Q: The target is a HepT family RNase toxin from a type VII toxin-antitoxin system of Marinimicrobium.

Target sequence: MRLELYLQETATQAEKHRRLLKSAATRLENGSLSELEQQGVLHSLQVIIENAIGKARHLLKANNQTVPVSAYDVITAATENNILPKDQSSEWAAVIGLRNRIVHDYLNVDFAVIEGLMKEKRYSLVLDFLTKKETA

Starting minibinder sequence: NELTEEEKAVKKFKKEKRKRMKKASKEGKKLFPGSKIAFKFFLEIVDSILDSQFLKFLDELLQ

Here is the predicted structure of the unmutated complex.
Amino acid sequence: MRLELYLQETATQAEKHRRLLKSAATRLENGSLSELEQQGVLHSLQVIIENAIGKARHLLKANNQTVPVSAYDVITAATENNILPKDQSSEWAAVIGLRNRIVHDYLNVDFAVIEGLMKEKRYSLVLDFLTKKETA
Amino acid sequence: NELTEEEKAVKKFKKEKRKRMKKASKEGKKLFPGSKIAFKFFLEIVDSILDSQFLKFLDELLQ
Repeated sequence: MRLELYLQETATQAEKHRRLLKSAATRLENGSLSELEQQGVLHSLQVIIENAIGKARHLLKANNQTVPVSAYDVITAATENNILPKDQSSEWAAVIGLRNRIVHDYLNVDFAVIEGLMKEKRYSLVLDFLTKKETA
Repeated sequence: NELTEEEKAVKKFKKEKRKRMKKASKEGKKLFPGSKIAFKFFLEIVDSILDSQFLKFLDELLQ
């Protein structure tokens, strides 16, 4: 029950972020984002990436696997344990790198790069993982 | 049909979140009186912050 409740909550929150990011992408197609909207997008990207790493950690623990400290190593272990598709490893490394820049170097985040990511929906793999139904 | 201690804590957290969202709505109307878009976005961010606190609480239960 505790793991199921955690997983259900990650999926519920992911759908809220999907709606926010989709709404922001639509506004971007018709103009530009305000500073408030830009910060909201950065916030949502940070949150979904952090939640995905957290979900992967709990699934590794549920599979009786060692849970690595670094986010990059968590993703590697998750692909090795069929929690994440192996063909997504480079994309996951890229989104973890993005989250690190948002958290640690946000003054140097080029929002034009974020706008490209939004246009191409490069965040979808994160939301798809968060909303994926997990079997016990 | 008795709730576990965890179910009680989840219910209490959700009740508190509803109260904080009502307060945020009142404050948001003061902050963004001329923009429904900014107001709605403000509430979505507050909701996300509170959701993150809830997920951290659930994470602690799994420890």

A: All structures and effects on binding described here come from computational prediction, not from laboratory measurement.

Q: What happens to binding when the binder carries glutamate 44 to phenylalanine?

A: It is predicted to improve. In the binder's second helix, Glu44 only grazes target Leu20, whereas Phe44 rests against both Leu20 and His17. A ring probably covers this patch better than a charged carboxylate, even though binder Phe32, Ile37 and Ile45 lose contacts. This mutant becomes the parent.

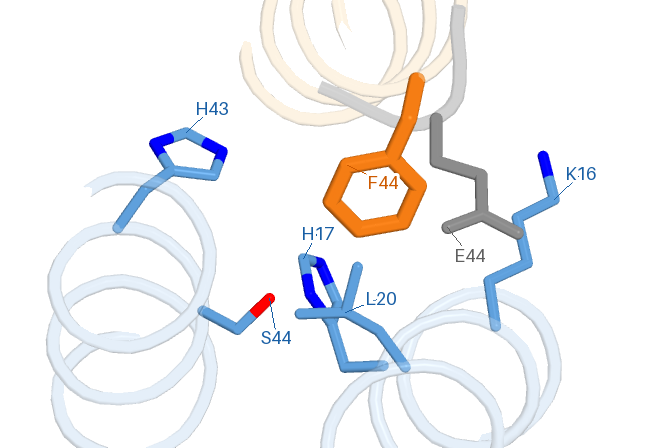
Binder glutamate 44 to phenylalanine near target His17 and Leu20, with the old side chain gray, the new one orange and target residues blue. Only one of the repeated predictions is pictured each time, with dashes for its possible hydrogen bonds; some don't hold up in repeat predictions, and the text doesn't count them.

Q: Is binding lower or higher after aspartate 47 to methionine together with aspartate 51 to glutamate?

A: Much lower, in the prediction. Both second-helix aspartates form salt bridges with target Lys16. Met47 touches that lysine but cannot pair with its charge, while the longer Glu51 keeps its bridge. The lost charge or the added length could be responsible. The parent stays.

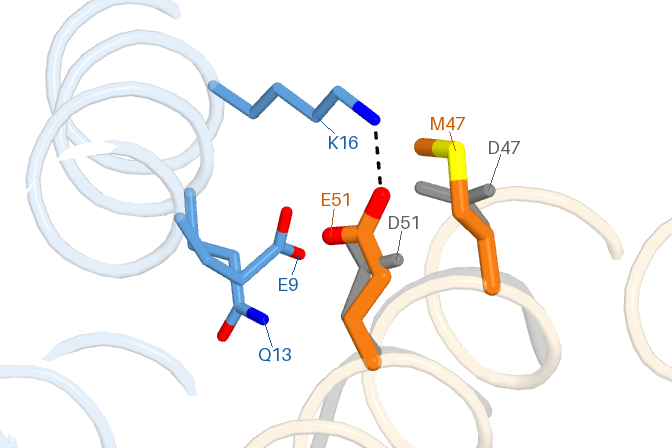
Binder aspartate 47 to methionine and aspartate 51 to glutamate, with target Glu9, Gln13 and Lys16.

Q: If the parent acquires glutamate 2 to methionine and leucine 61 to histidine, which way does binding move?

A: Probably nowhere. Binder position 2 has no stable contact either way. Near the other end, Leu61 has a backbone hydrogen bond with target Arg2, while His61 merely brushes Met1. Binder Val10 gains contact with target Leu5, but neither replacement is kept.

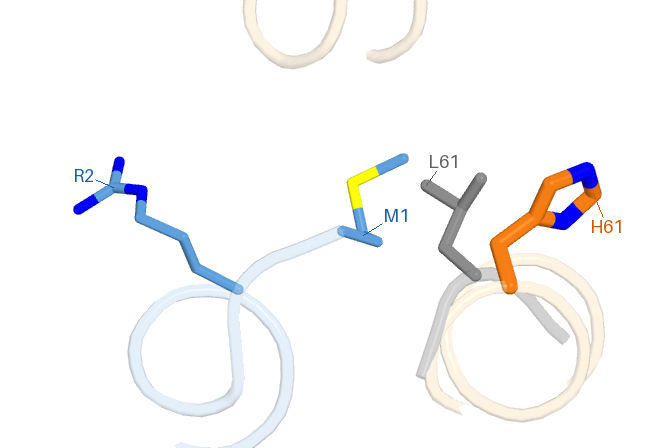
Binder leucine 61 to histidine beside target Met1 and Arg2.

Q: What happens with aspartate 47 to glutamine and serine 48 to arginine?

A: Predicted binding deteriorates sharply, so both are dropped. Gln47 gives up the salt bridge to target Lys16. Arg48 lies against target His17 and His43 but lacks serine's hydrogen bond to His43, and binder Phe44 loses contact with His17. A bulky arginine may crowd this spot, though its effect cannot be separated from the missing acid.

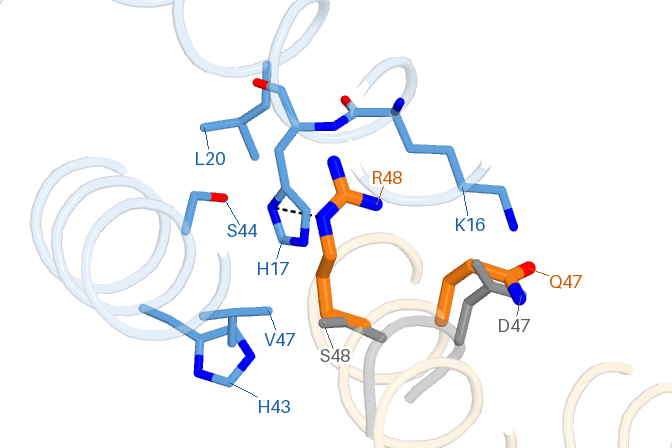
Binder aspartate 47 to glutamine and serine 48 to arginine, with target Lys16, His17 and His43.

Q: Is binding lower or higher after leucine 3 to tyrosine?

A: Neither; it is predicted to be essentially the same. Neither side chain in the binder's opening loop stays in touch with the target, so the parent keeps leucine.

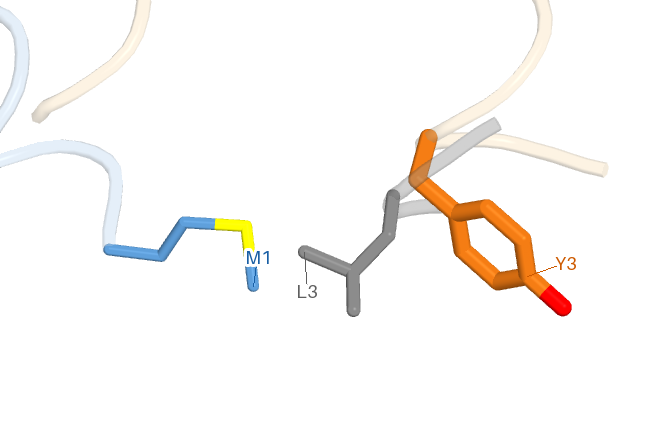
Binder leucine 3 to tyrosine, with target Met1.

Q: Which way would alanine 38 to glutamate and phenylalanine 54 to leucine move binding?

A: Upward, most likely. In the second helix, Ala38 hardly reaches target Leu36, while the longer Glu38 lies against it. Leu54 contacts target Glu9, as phenylalanine does. Elsewhere, binder Lys14 gains a salt bridge to Glu9, and binder Glu7 and Phe32 meet target Leu5 and Leu36, respectively. Credit belongs to the pair, and this mutant is the new parent.

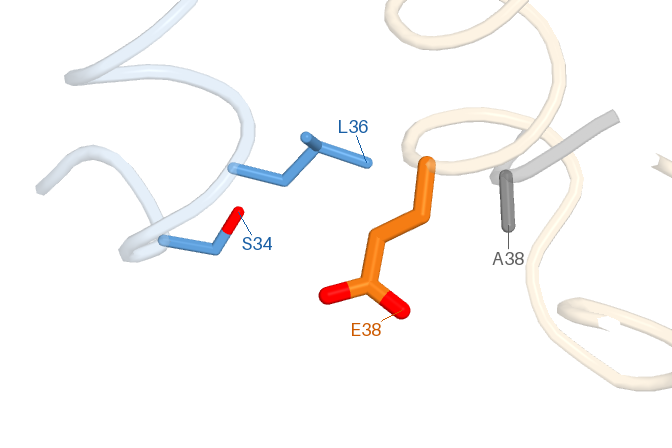
Binder alanine 38 to glutamate beside target Ser34 and Leu36.

Q: What happens when the binder carries isoleucine 45 to phenylalanine and aspartate 51 to histidine?

A: Binding probably deteriorates. Phe45 extends isoleucine's contact with target Gly40 to Gln39 and His43. His51 hydrogen-bonds to target Glu9 but gives up the salt bridge with Lys16, and binder Phe32 and Ile37 lose contacts. The new interactions apparently fail to make up the difference, and the parent stands.

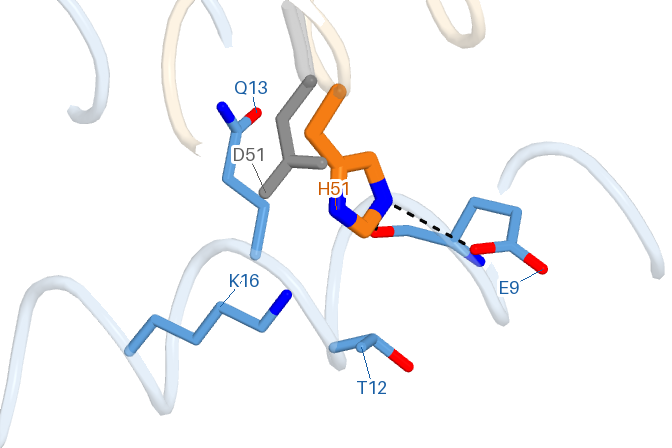
Binder aspartate 51 to histidine among target Glu9, Thr12, Gln13 and Lys16.

Q: Is binding lower or higher after phenylalanine 32 to arginine?

A: Lower, by prediction. From the loop between the binder's helices, Phe32 leans on target Leu36. Arg32 finds no lasting partner, and binder Phe41 loses contact with target Gly40. A charged side chain is presumably a poor substitute beside a nonpolar leucine, so phenylalanine stays.

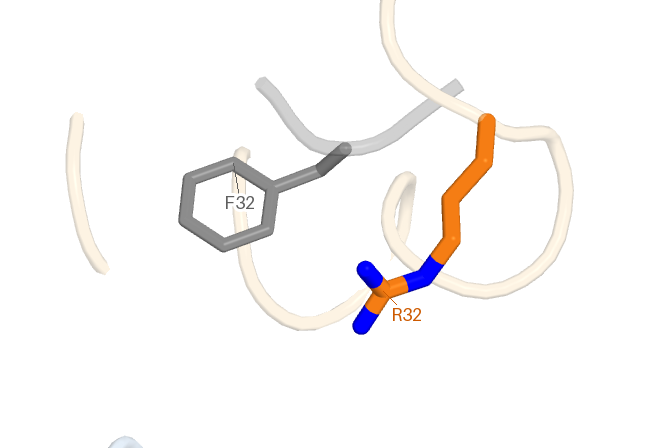
Binder phenylalanine 32 to arginine, with the parent overlaid on the mutant and no target residue near enough to draw.

Q: If the parent acquires phenylalanine 41 to leucine and phenylalanine 44 to histidine, where does binding go?

A: It most likely stays flat. The smaller Leu41 keeps target Leu36 and Glu37 but misses Leu20 and Gly40, and binder Phe32, Ile37 and Ile45 also shed contacts. His44 still covers target His17 and Leu20 and hydrogen-bonds to Ser44. That ring and bond may offset the losses. Neither replacement carries forward.

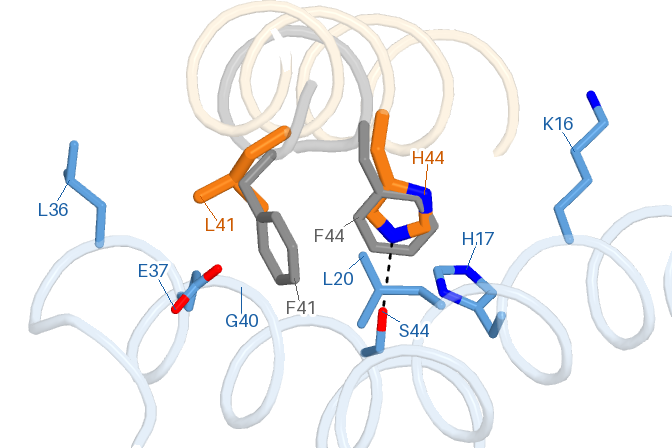
Binder phenylalanine 41 to leucine and phenylalanine 44 to histidine, with target His17, Leu20, Leu36, Glu37 and Ser44.

Q: What happens with phenylalanine 44 to leucine and leucine 58 to methionine?

A: Binding is expected to weaken. Leu44 keeps target Leu20 but loses His17 and Ser44. Late in the second helix, Met58 retains target Leu5, Tyr6 and Glu9 and adds Met1, while binder Glu6 trades its salt bridge with target Arg2 for contact with Met1. Losing the ring at 44 is a plausible cause, though not an isolated one. The parent is retained.

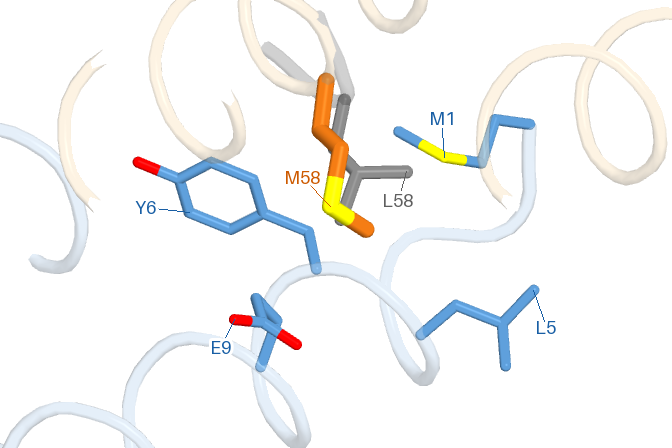
Binder leucine 58 to methionine, with target Met1, Leu5, Tyr6 and Glu9.

Q: Is binding lower or higher after leucine 58 to isoleucine?

A: About the same, as modelled. Both isomers sit against target Leu5, Tyr6 and Glu9, suggesting that this surface tolerates different nonpolar shapes. Binder Leu62 loses a backbone hydrogen bond with target Lys61 at no evident cost. Leucine remains in the parent.

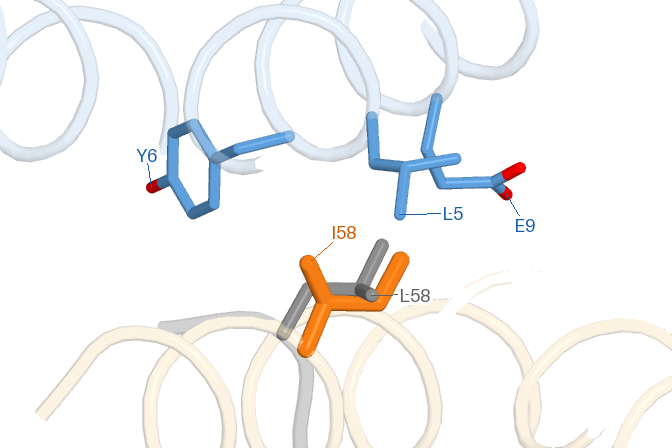
Binder leucine 58 to isoleucine against target Leu5, Tyr6 and Glu9.

Q: Which way would isoleucine 37 to glutamate and leucine 54 to arginine move binding?

A: Downward, most likely. Early in the second helix, Ile37 touches target Arg27 and Glu37. Its replacement forms a salt bridge with Arg27 but loses the other contact, and binder Arg54 forms a bridge with target Glu9. The contacts do not readily explain the decline, although exposed salt bridges often add little because water competes for the charges. Both are discarded.

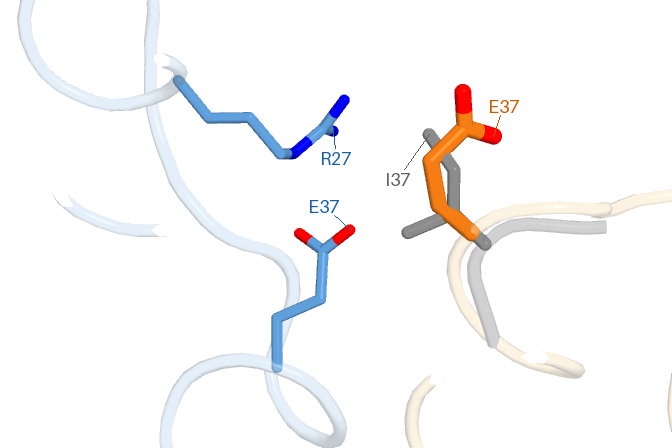
Binder isoleucine 37 to glutamate beside target Arg27 and Glu37.

Q: What happens when the binder carries lysine 14 to threonine and glutamate 38 to aspartate?

A: Binding probably stays level. In the first helix, Thr14 gives up lysine's salt bridge to target Glu9. Asp38 keeps target Leu36 and hydrogen-bonds to Ser34, but sits close to the similarly charged target Glu37. These effects may be small or may cancel, and the parent is unchanged.

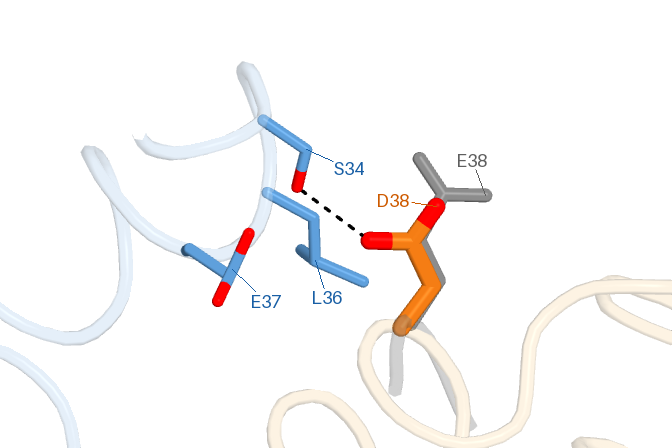
Binder glutamate 38 to aspartate, with target Ser34, Leu36 and Glu37.

Q: Is binding lower or higher after aspartate 51 to glutamine?

A: Far lower, according to the prediction. Gln51 hydrogen-bonds to target Glu9 and avoids aspartate's repulsion from it, and binder Ser48 and Ser52 gain hydrogen bonds. However, the salt bridge to target Lys16 and the backbone hydrogen bond with Gln13 disappear, and binder Leu55 leaves target Asn51. Since the glutamate-containing mutant also fares badly, short length may matter alongside charge. Aspartate stays.

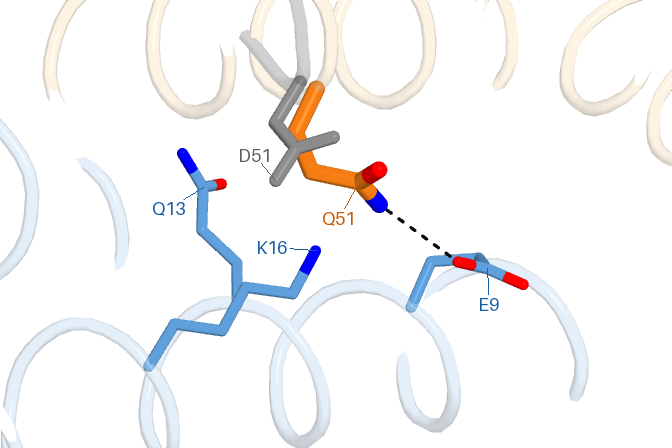
Binder aspartate 51 to glutamine among target Glu9, Gln13 and Lys16.

Q: If the parent acquires lysine 14 to asparagine, which way does binding move?

A: Probably nowhere. Like threonine, Asn14 loses the salt bridge to target Glu9 and has no stable partner. With this replacement made alone, the bridge looks dispensable. The parent keeps lysine.

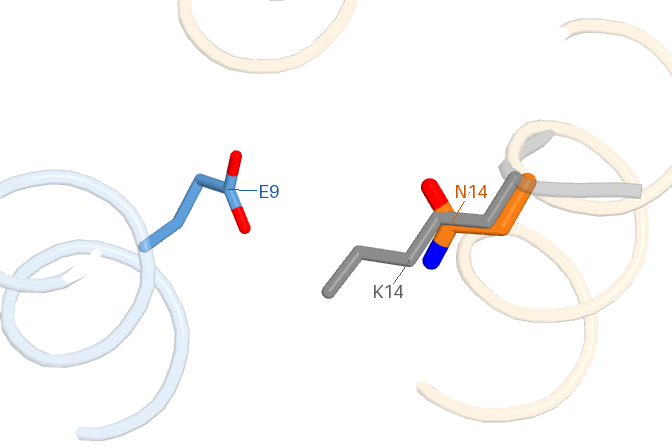
Binder lysine 14 to asparagine, with target Glu9.

Q: What happens with isoleucine 37 to serine and leucine 58 to methionine?

A: Binding probably improves. Ser37 swaps isoleucine's packing for hydrogen bonds to target Arg27 and Glu37, fitting chemistry for a hydroxyl that can both accept and donate. Met58 again reaches target Met1, and binder Glu6 again shifts there from Arg2. Binder Glu38 gains a hydrogen bond to target Ser34, while Phe41 loses target Leu36. Neither replacement is isolated, and both enter the parent.

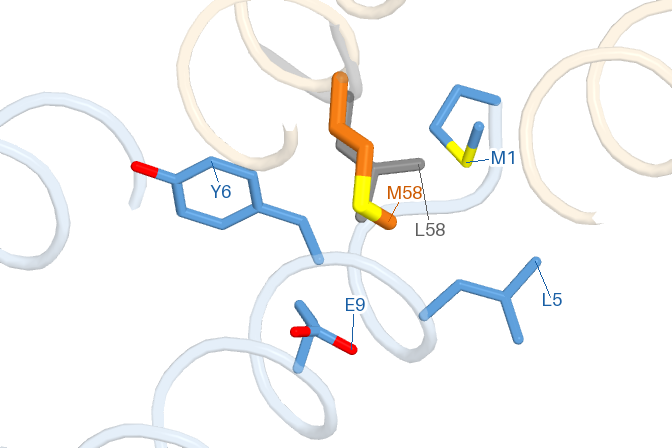
Binder leucine 58 to methionine, with target Met1, Leu5, Tyr6 and Glu9.

Q: Is binding lower or higher after serine 37 to alanine and aspartate 59 to glutamate?

A: Lower, as computed. Without a hydroxyl, Ala37 only skims target Arg27 and Glu37. Glu59 exchanges aspartate's hydrogen bond to target His58 for one to Tyr6, while touching both. The lost serine bonds may explain the decline, but the longer acid could contribute. The parent stands.

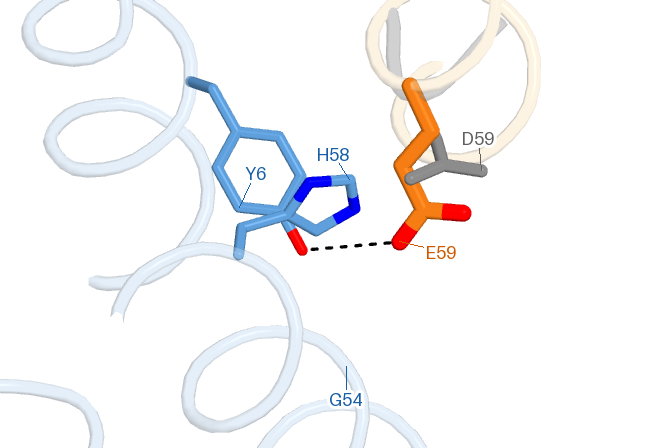
Binder aspartate 59 to glutamate near target Tyr6 and His58.

Q: Which way would serine 48 to tryptophan and aspartate 59 to threonine move binding?

A: Steeply downward, most likely. Trp48 presses against target His43 and Val47 without serine's hydrogen bond, whereas Thr59 preserves the bond to target His58. Binder Ser37 loses its hydrogen bonds, and Phe32 leaves target Leu36. As with arginine, bulk at 48 may disturb the helix's seating, though neither case isolates it. Both replacements are dropped.

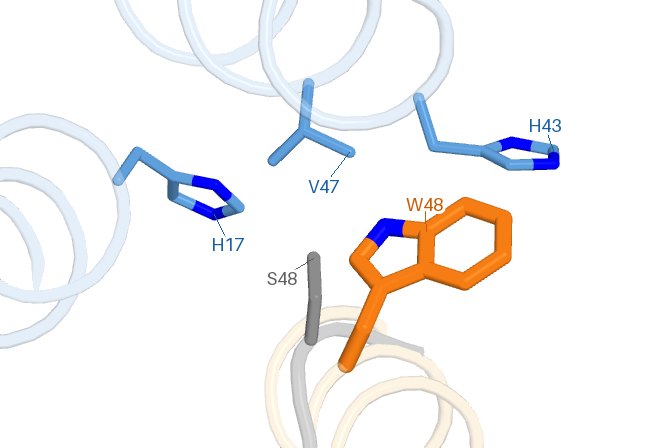
Binder serine 48 to tryptophan beside target His17, His43 and Val47.

Q: Which design is best overall?

A: The current parent, which combines Ser37, Glu38, Phe44, Leu54 and Met58. It is predicted to bind far better than the starting design, with a confidently modelled interface.

Final sequence: NELTEEEKAVKKFKKEKRKRMKKASKEGKKLFPGSKSEFKFFLFIVDSILDSQLLKFMDELLQ

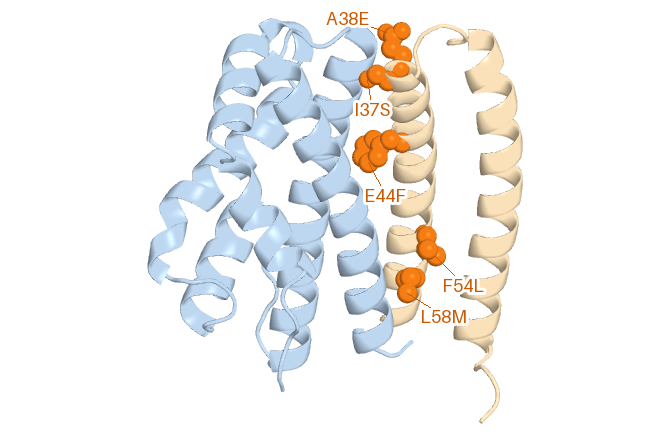
The final complex, with the target pale blue, the binder pale orange and side chains that differ from the start as orange spheres.

Q: What does this target want from a binder?

A: The predictions favor an interface carried mainly by the binder's second helix. At its center, they favor a ring at 44 over target His17 and Leu20, a small serine at 48 bonded to target His43, and aspartates at 47 and 51 facing target Lys16. Single replacements support Phe44 and Asp51; the evidence for 47 and 48 comes from pairs.

At one end, the favored design has Phe32 and Glu38 against target Leu36, Ser37 bonded to target Arg27 and Glu37, and Phe41 on target Leu20 and Ala24. At the other, nonpolar binder residues 54, 55, 58, 61 and 62 cover the target's N-terminal stretch, and Asp59 bonds to target His58. Binder positions 2, 3 and 14 appear to matter little.

The predictions argue against removing or lengthening the central aspartates, putting bulk at 48, or placing arginine at 32. They also caution against assuming that an extra salt bridge or hydrogen bond will strengthen binding.